User: The target is a DUF4394 domain-containing protein from Planctomycetia.

Target sequence: MATLTVQTSTFAGLNHTSAAASTADNFANDGRTFLLFTNANASARTLTIAANATSRPGFGSIATPATVVTLPGSATNGGLAVVGPFPTERFNDITTGRVSYTLDVATGMTVAAVKLASYL

Starting minibinder: SAFIKALIQVMNLVEVLKEQGRPDHPLAVRGRELVRKAQVSAAARKEIVEDAPKLVKAYEESQ

Advisor: All structures and binding effects here come from computation, so none should be taken as an experimental result.

User: Round one changes the binder's Leu7 to Glu and Glu15 to Asp. What happens?

Advisor: The pair is expected to hurt badly, and the binder has no reliable modelled placement. In its first helix, Leu7 originally grazes the target's Leu36 and Val82, while Glu15 rests against the target's Arg32 and Leu116. A charge beside hydrophobic residues or the shorter reach of Asp could be responsible. The starting design stays.

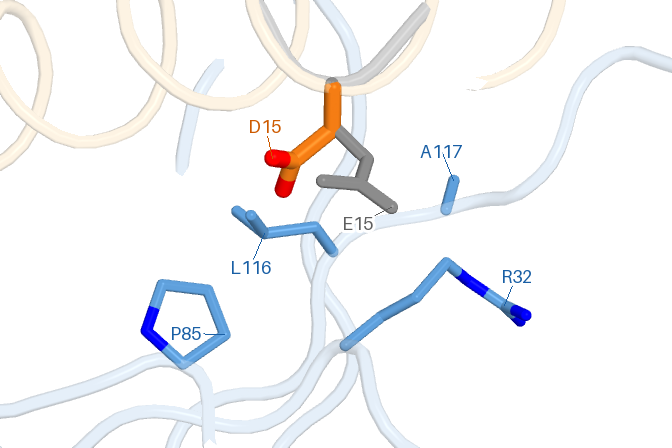
Glu15 to Asp, overlaid on the earlier pose near target Arg32 and Leu116, with the old side chain gray, the new one orange and target residues blue. Here and below, any dashes link polar atoms that lie close in one sampled model; the description keeps to bonds found in a majority of the models.

User: What about Leu7 to Pro with Arg45 to Tyr?

Advisor: These swaps are also expected to hurt severely, leaving the binding position uncertain. Proline may disrupt the binder's first helix, and tyrosine may not replace the hydrogen bonds from Arg45, in the third helix, to the target's Asn77. Their effects cannot be separated, and neither is kept.

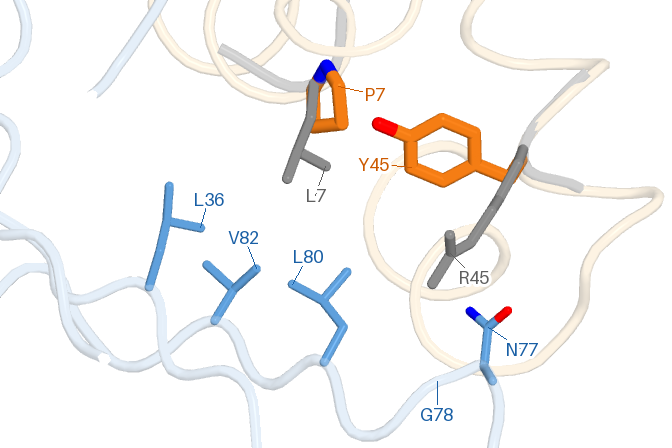
Leu7 to Pro and Arg45 to Tyr, overlaid on the earlier pose near target Leu36, Asn77 and Val82.

User: How does Glu19 to His fare?

Advisor: It is expected to hurt, so Glu stays. Late in the binder's first helix, Glu19 forms a salt bridge with the target's Arg32 and hydrogen bonds with its Ser118 and Tyr119 backbone. Histidine only leans against the target's Tyr119 and Leu120. The binder's Gln39 also loses its hydrogen bond to the backbone of target Val82, so the cause need not be local.

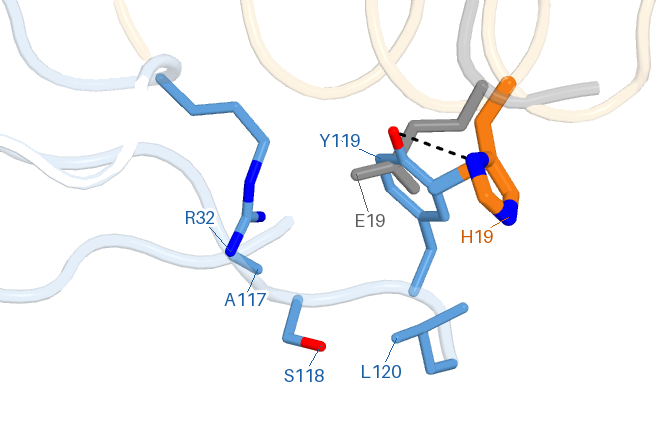
Glu19 to His, with target Arg32, Ser118, Tyr119 and Leu120.

User: And Asn12 to Gln?

Advisor: This swap is expected to help, and it gives the best design so far. Midway along the binder's first helix, Gln12 keeps the hydrogen bonds to the target's Ser9 and Ala117 backbone. It gives up the bond to the target's Thr10 backbone but now fits against Ala117 and Tyr119. The extra methylene probably lets the amide fill this site better. The binder's Ile8 also reaches target Leu36, while its Lys5 leaves target Gly13.

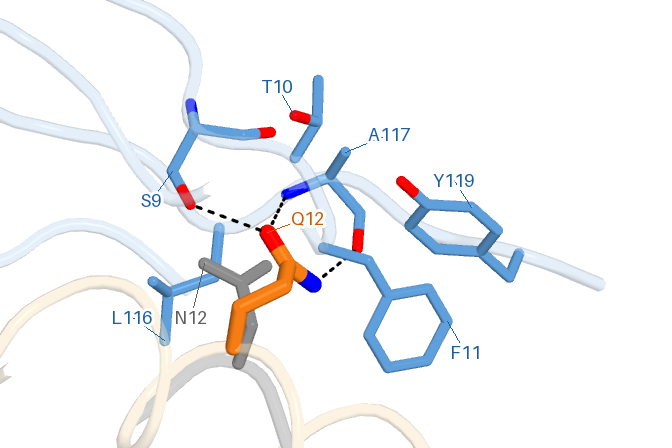
Asn12 to Gln, with target Ser9, Thr10, Ala117 and Tyr119.

User: What does Gln39 to Glu do?

Advisor: Little change is expected, and Gln is retained. Either residue, in the binder's second helix, lies against the target's Val82 and uses its own backbone to hydrogen bond with the target's Asn77. Glu has nearly the same shape as Gln, which may be why the charge is tolerated.

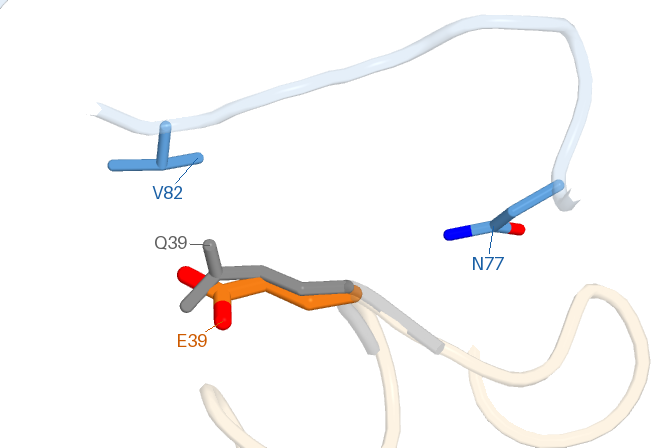
Gln39 to Glu, with target Asn77 and Val82.

User: How about Ile8 to Met?

Advisor: Methionine is expected to hurt and is dropped. From the binder's first helix, Ile8 nestles among the target's Gly13, Leu14, Leu36 and Val114. Met keeps only Val114 of these and touches the target's Ser9. Meanwhile the binder's Gln12 loses its bond to Ser9, and its Met11 and Gln39 leave target Val82. A compact, branched side chain seems to suit this hydrophobic patch better.

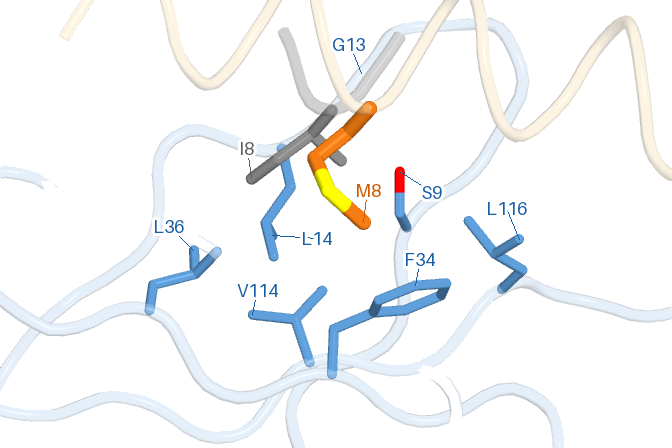
Ile8 to Met, with target Gly13, Leu14, Leu36 and Val114.

User: What comes of Glu19 to Ser?

Advisor: The swap is expected to hurt, and Glu remains. Serine only brushes the target's Ser118, giving up the salt bridge to its Arg32, the hydrogen bonds and the contact with its Leu120. It seems too small to offer anything in return.

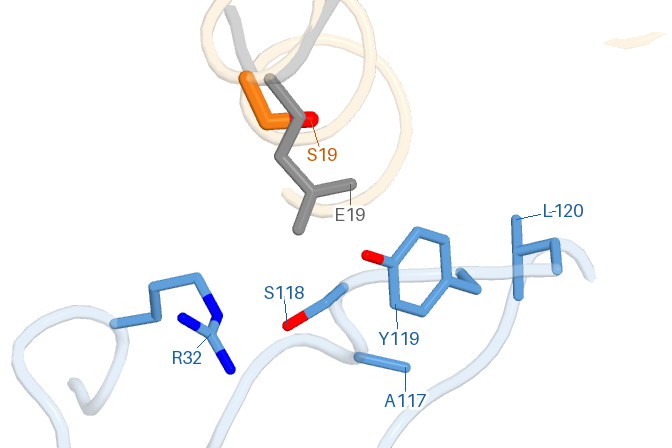
Glu19 to Ser, with target Arg32, Ser118 and Leu120.

User: And Arg45 to Leu?

Advisor: That is expected to hurt a great deal, so it is discarded. The binder's Arg45 hydrogen bonds to both the side chain and backbone of the target's Asn77, whereas leucine makes no lasting contact with the target. The binder's Ile4 also loses target Leu80, and its Ile8 loses target Gly13 and Val114. A long hydrogen-bond donor here may steady the wider interface.

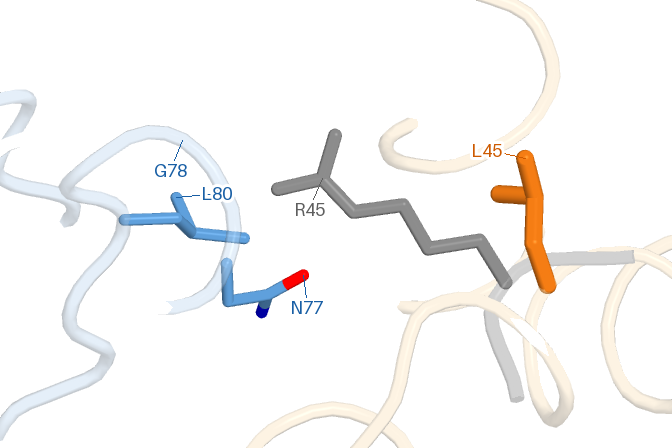
Arg45 to Leu, with target Asn77, Gly78 and Leu80.

User: What is the outcome for Glu19 to Val?

Advisor: It is expected to make no real difference, and Glu is kept. Valine touches only the target's Leu120, with no salt bridge or hydrogen bonds, so those polar links are apparently not essential. Hydrophobic contact might compensate, though the contacts alone do not explain why valine fares better than histidine.

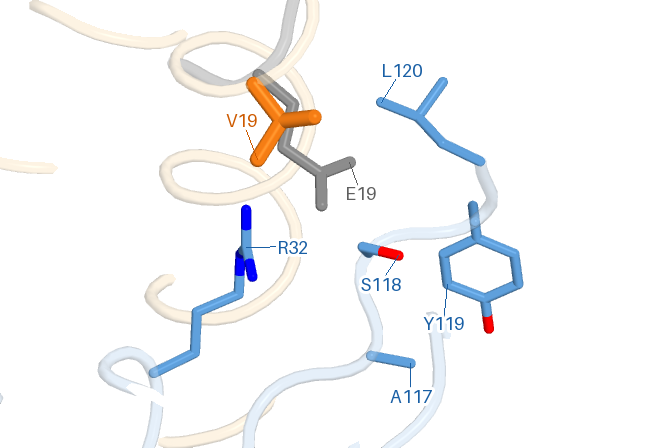
Glu19 to Val, with target Arg32, Ser118 and Leu120.

User: The next round pairs Arg45 to Lys with Val56 to Leu. How does it go?

Advisor: Together they are expected to help, and both enter the best design so far. In the binder's third helix, Lys45 still hydrogen bonds to the target's Asn77, though not to its backbone, and Leu56 meets the target's Phe11 as valine does. The binder's Gln9 gains a bond to the backbone of target Ala12, and its Lys5 takes over from Ile8 at target Gly13. The larger leucine may cover Phe11 better, but neither swap can be credited alone.

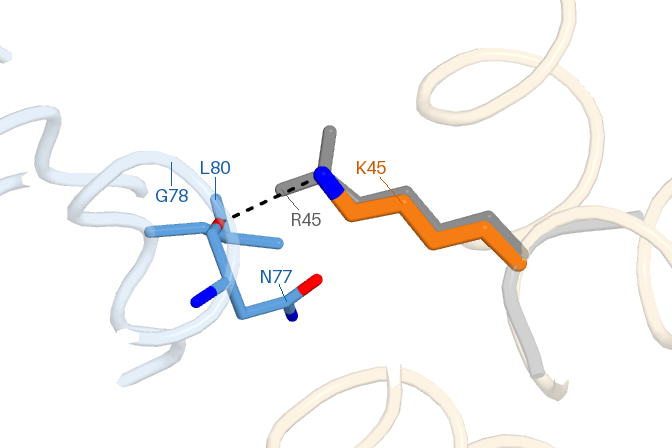
Arg45 to Lys, with target Asn77, Gly78 and Leu80.

User: What about Glu19 to Gln?

Advisor: The change is expected to hurt and is not adopted. Despite its similar shape, glutamine loses the salt bridge and hydrogen bonds, keeping only the target's Leu120. Valine does the same without penalty, so lost charge cannot be the whole reason. Perhaps a polar group here pays its way only when it finds partners.

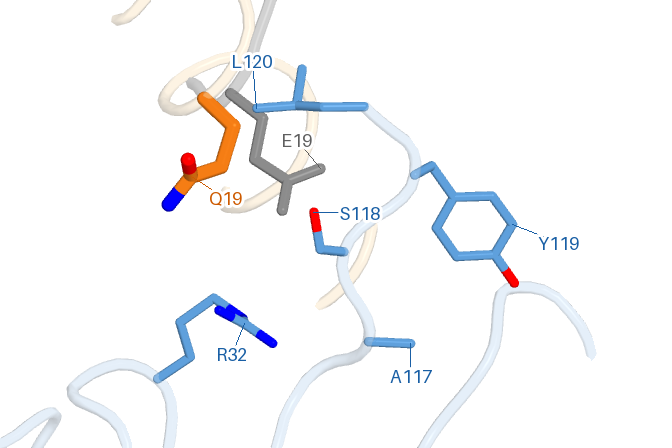
Glu19 to Gln, with target Arg32, Ser118 and Leu120.

User: And Leu13 to Ala?

Advisor: Alanine is expected to hurt, so leucine stays. Leu13, in the binder's first helix, joins the binder's Val16, Leu56 and Tyr59 around the target's Phe11. Alanine hardly reaches the ring, probably leaving a gap in that hydrophobic cover.

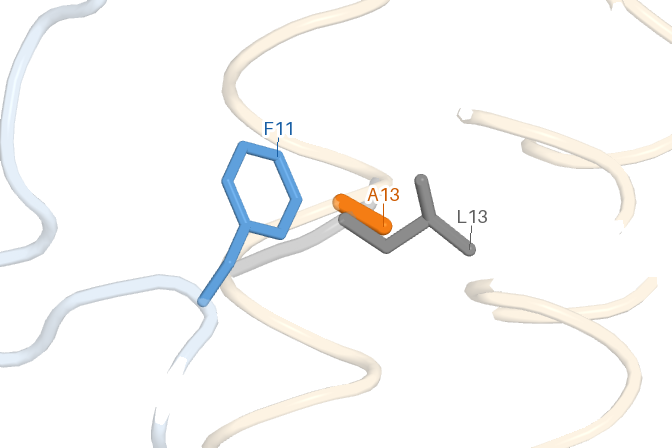
Leu13 to Ala, with target Phe11.

User: How does Gln12 to Asp turn out?

Advisor: It is expected to hurt heavily, with no dependable binding arrangement, and Gln is retained. The binder's Gln12 hydrogen bonds to the target's Ser9 and Ala117 backbone, beside its Phe11 and Leu116. Aspartate is shorter and lacks the amide's donor group, and its charge is probably costly in such enclosed surroundings.

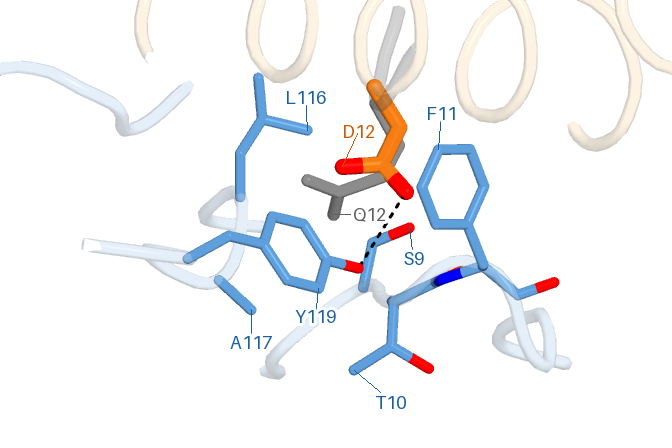
Gln12 to Asp, with target Ser9, Phe11, Leu116 and Ala117.

User: What happens with Ile8 to Glu plus Leu13 to Tyr?

Advisor: The combination is expected to hurt greatly and is set aside. The binder's Glu8 trades contact with the target's Leu14 for a hydrogen bond to its Ser9, while Tyr13 still meets target Phe11. The binder's Ile4, Lys5 and Gln9 lose links to target His16, Gly13 and Ala12, respectively. Charge in a hydrophobic patch is a plausible cause, but tyrosine's bulk could contribute.

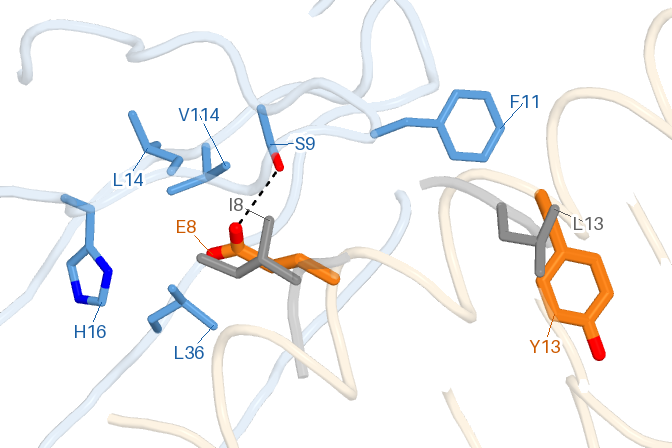
Ile8 to Glu and Leu13 to Tyr, with target Ser9, Phe11 and Leu14.

User: And Gln12 to Thr with Glu19 to Asp?

Advisor: These are expected to hurt sharply, and no trustworthy placement emerges. Both shorten a binder side chain, so Thr12 may fall short of the target's Ser9 and Ala117, and Asp19 of its Arg32. Either could matter, and neither is carried forward.

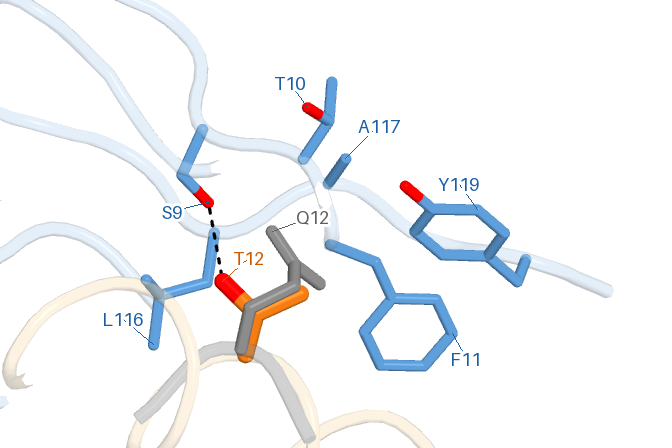
Gln12 to Thr, with target Ser9, Phe11 and Ala117.

User: What does Ile4 to Pro do?

Advisor: Proline is expected to help, making this the best design so far. The binder's Ile4 touches the target's His16 and Leu80. Pro4 keeps only His16, which the binder's Ile8 now reaches too. Proline is often tolerated in a helix's first turn, where no backbone NH is needed for helical bonding. It may stiffen the helix's start or let Ile8 settle closer.

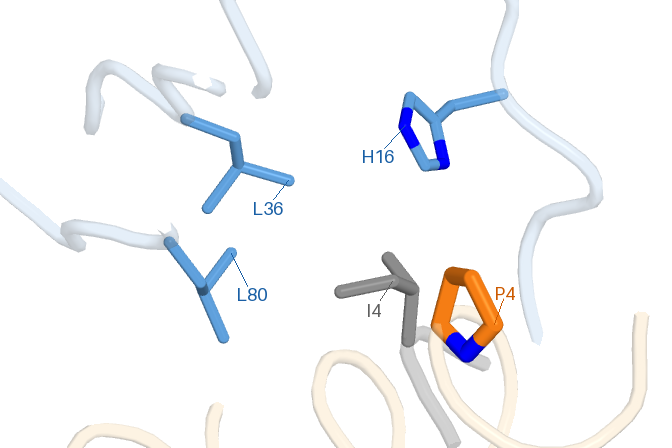
Ile4 to Pro, with target His16, Leu36 and Leu80.

User: How about Gln39 to Pro?

Advisor: This one is expected to hurt, so Gln remains. In the best design so far, the binder's Gln39 lies against the target's Val82 and hydrogen bonds to its backbone. Proline loses both interactions and only skims target Asn77, although the binder's Glu15 gains a salt bridge with target Arg32. Losing Val82 or straining the second helix could explain the result.

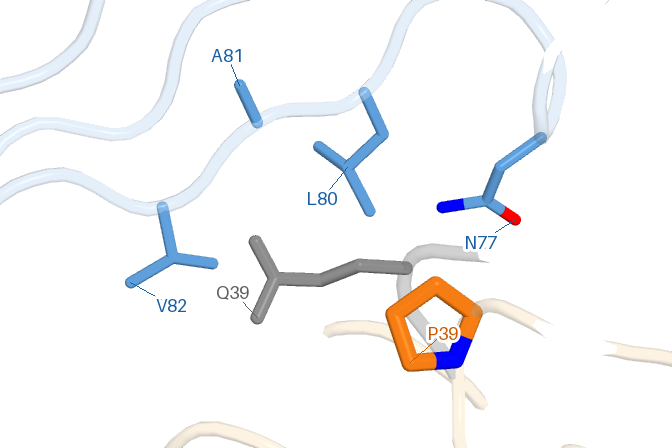
Gln39 to Pro, with target Asn77 and Val82.

User: And Leu13 to Phe with Gln39 to Val?

Advisor: The pair is expected to hurt considerably, and neither swap is kept. The binder's Phe13 still meets target Phe11. Its Val39 stays against target Val82 but exchanges the hydrogen bond there for one from its own backbone to target Asn77. These modest changes do not explain so large a loss, though an aromatic ring at position 13 might cause crowding.

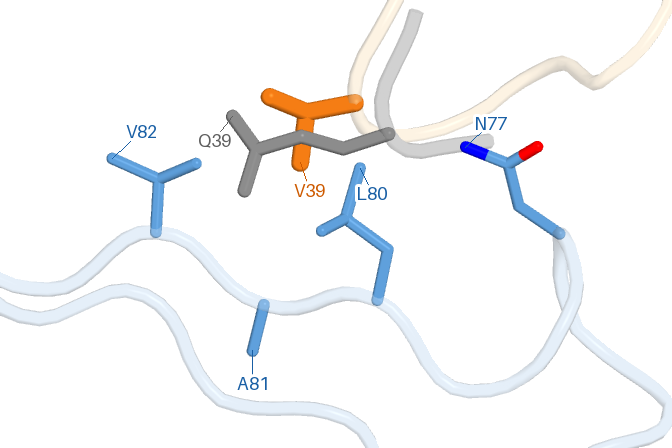
Gln39 to Val, with target Asn77 and Val82.

User: Which design is best overall?

Advisor: It is the one carrying Ile4 to Pro, Asn12 to Gln, Arg45 to Lys and Val56 to Leu. It is predicted to bind far better than the start, with a confidently modelled interface.

Final sequence: SAFPKALIQVMQLVEVLKEQGRPDHPLAVRGRELVRKAQVSAAAKKEIVEDAPKLLKAYEESQ

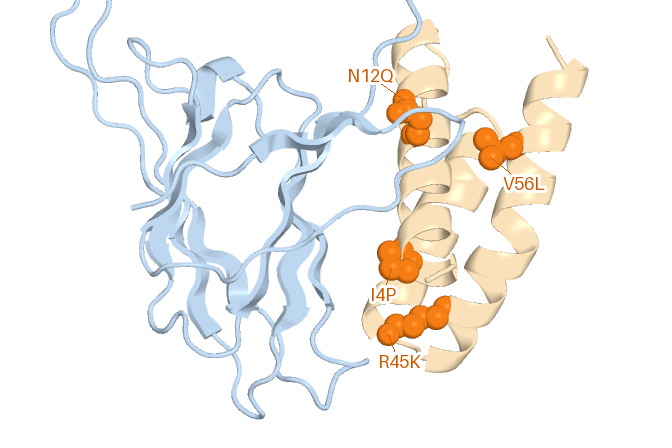
The final complex, with the target pale blue, the binder pale orange and side chains that differ from the start as orange spheres.

User: What does this target want from a binder?

Advisor: The predictions favor a first helix that combines hydrophobic contact with a well-placed amide. Binder position 12 does best with Gln, reaching the target's Ser9 and Ala117. Position 8 prefers Ile against the target's Leu14, Leu36 and Val114, and position 4 suits Pro beside its His16. The binder's Leu13, Val16, Leu56 and Tyr59 surround target Phe11. Its Phe3 and Met11 add hydrophobic contacts, though neither is varied.

Binder position 45 favors a long, basic side chain near target Asn77, even though Lys45 ends up touching it without a hydrogen bond. Position 39 accepts Gln or Glu against target Val82, and position 19 takes Glu or Val near target Leu120.

The predictions argue against Met at binder position 8, Asp at 12, Ala at 13, His, Ser or Gln at 19, Pro at 39 and Leu at 45. Glu or Pro at 7, Glu at 8 and aromatics at 13 also look risky, but that evidence comes only from paired swaps.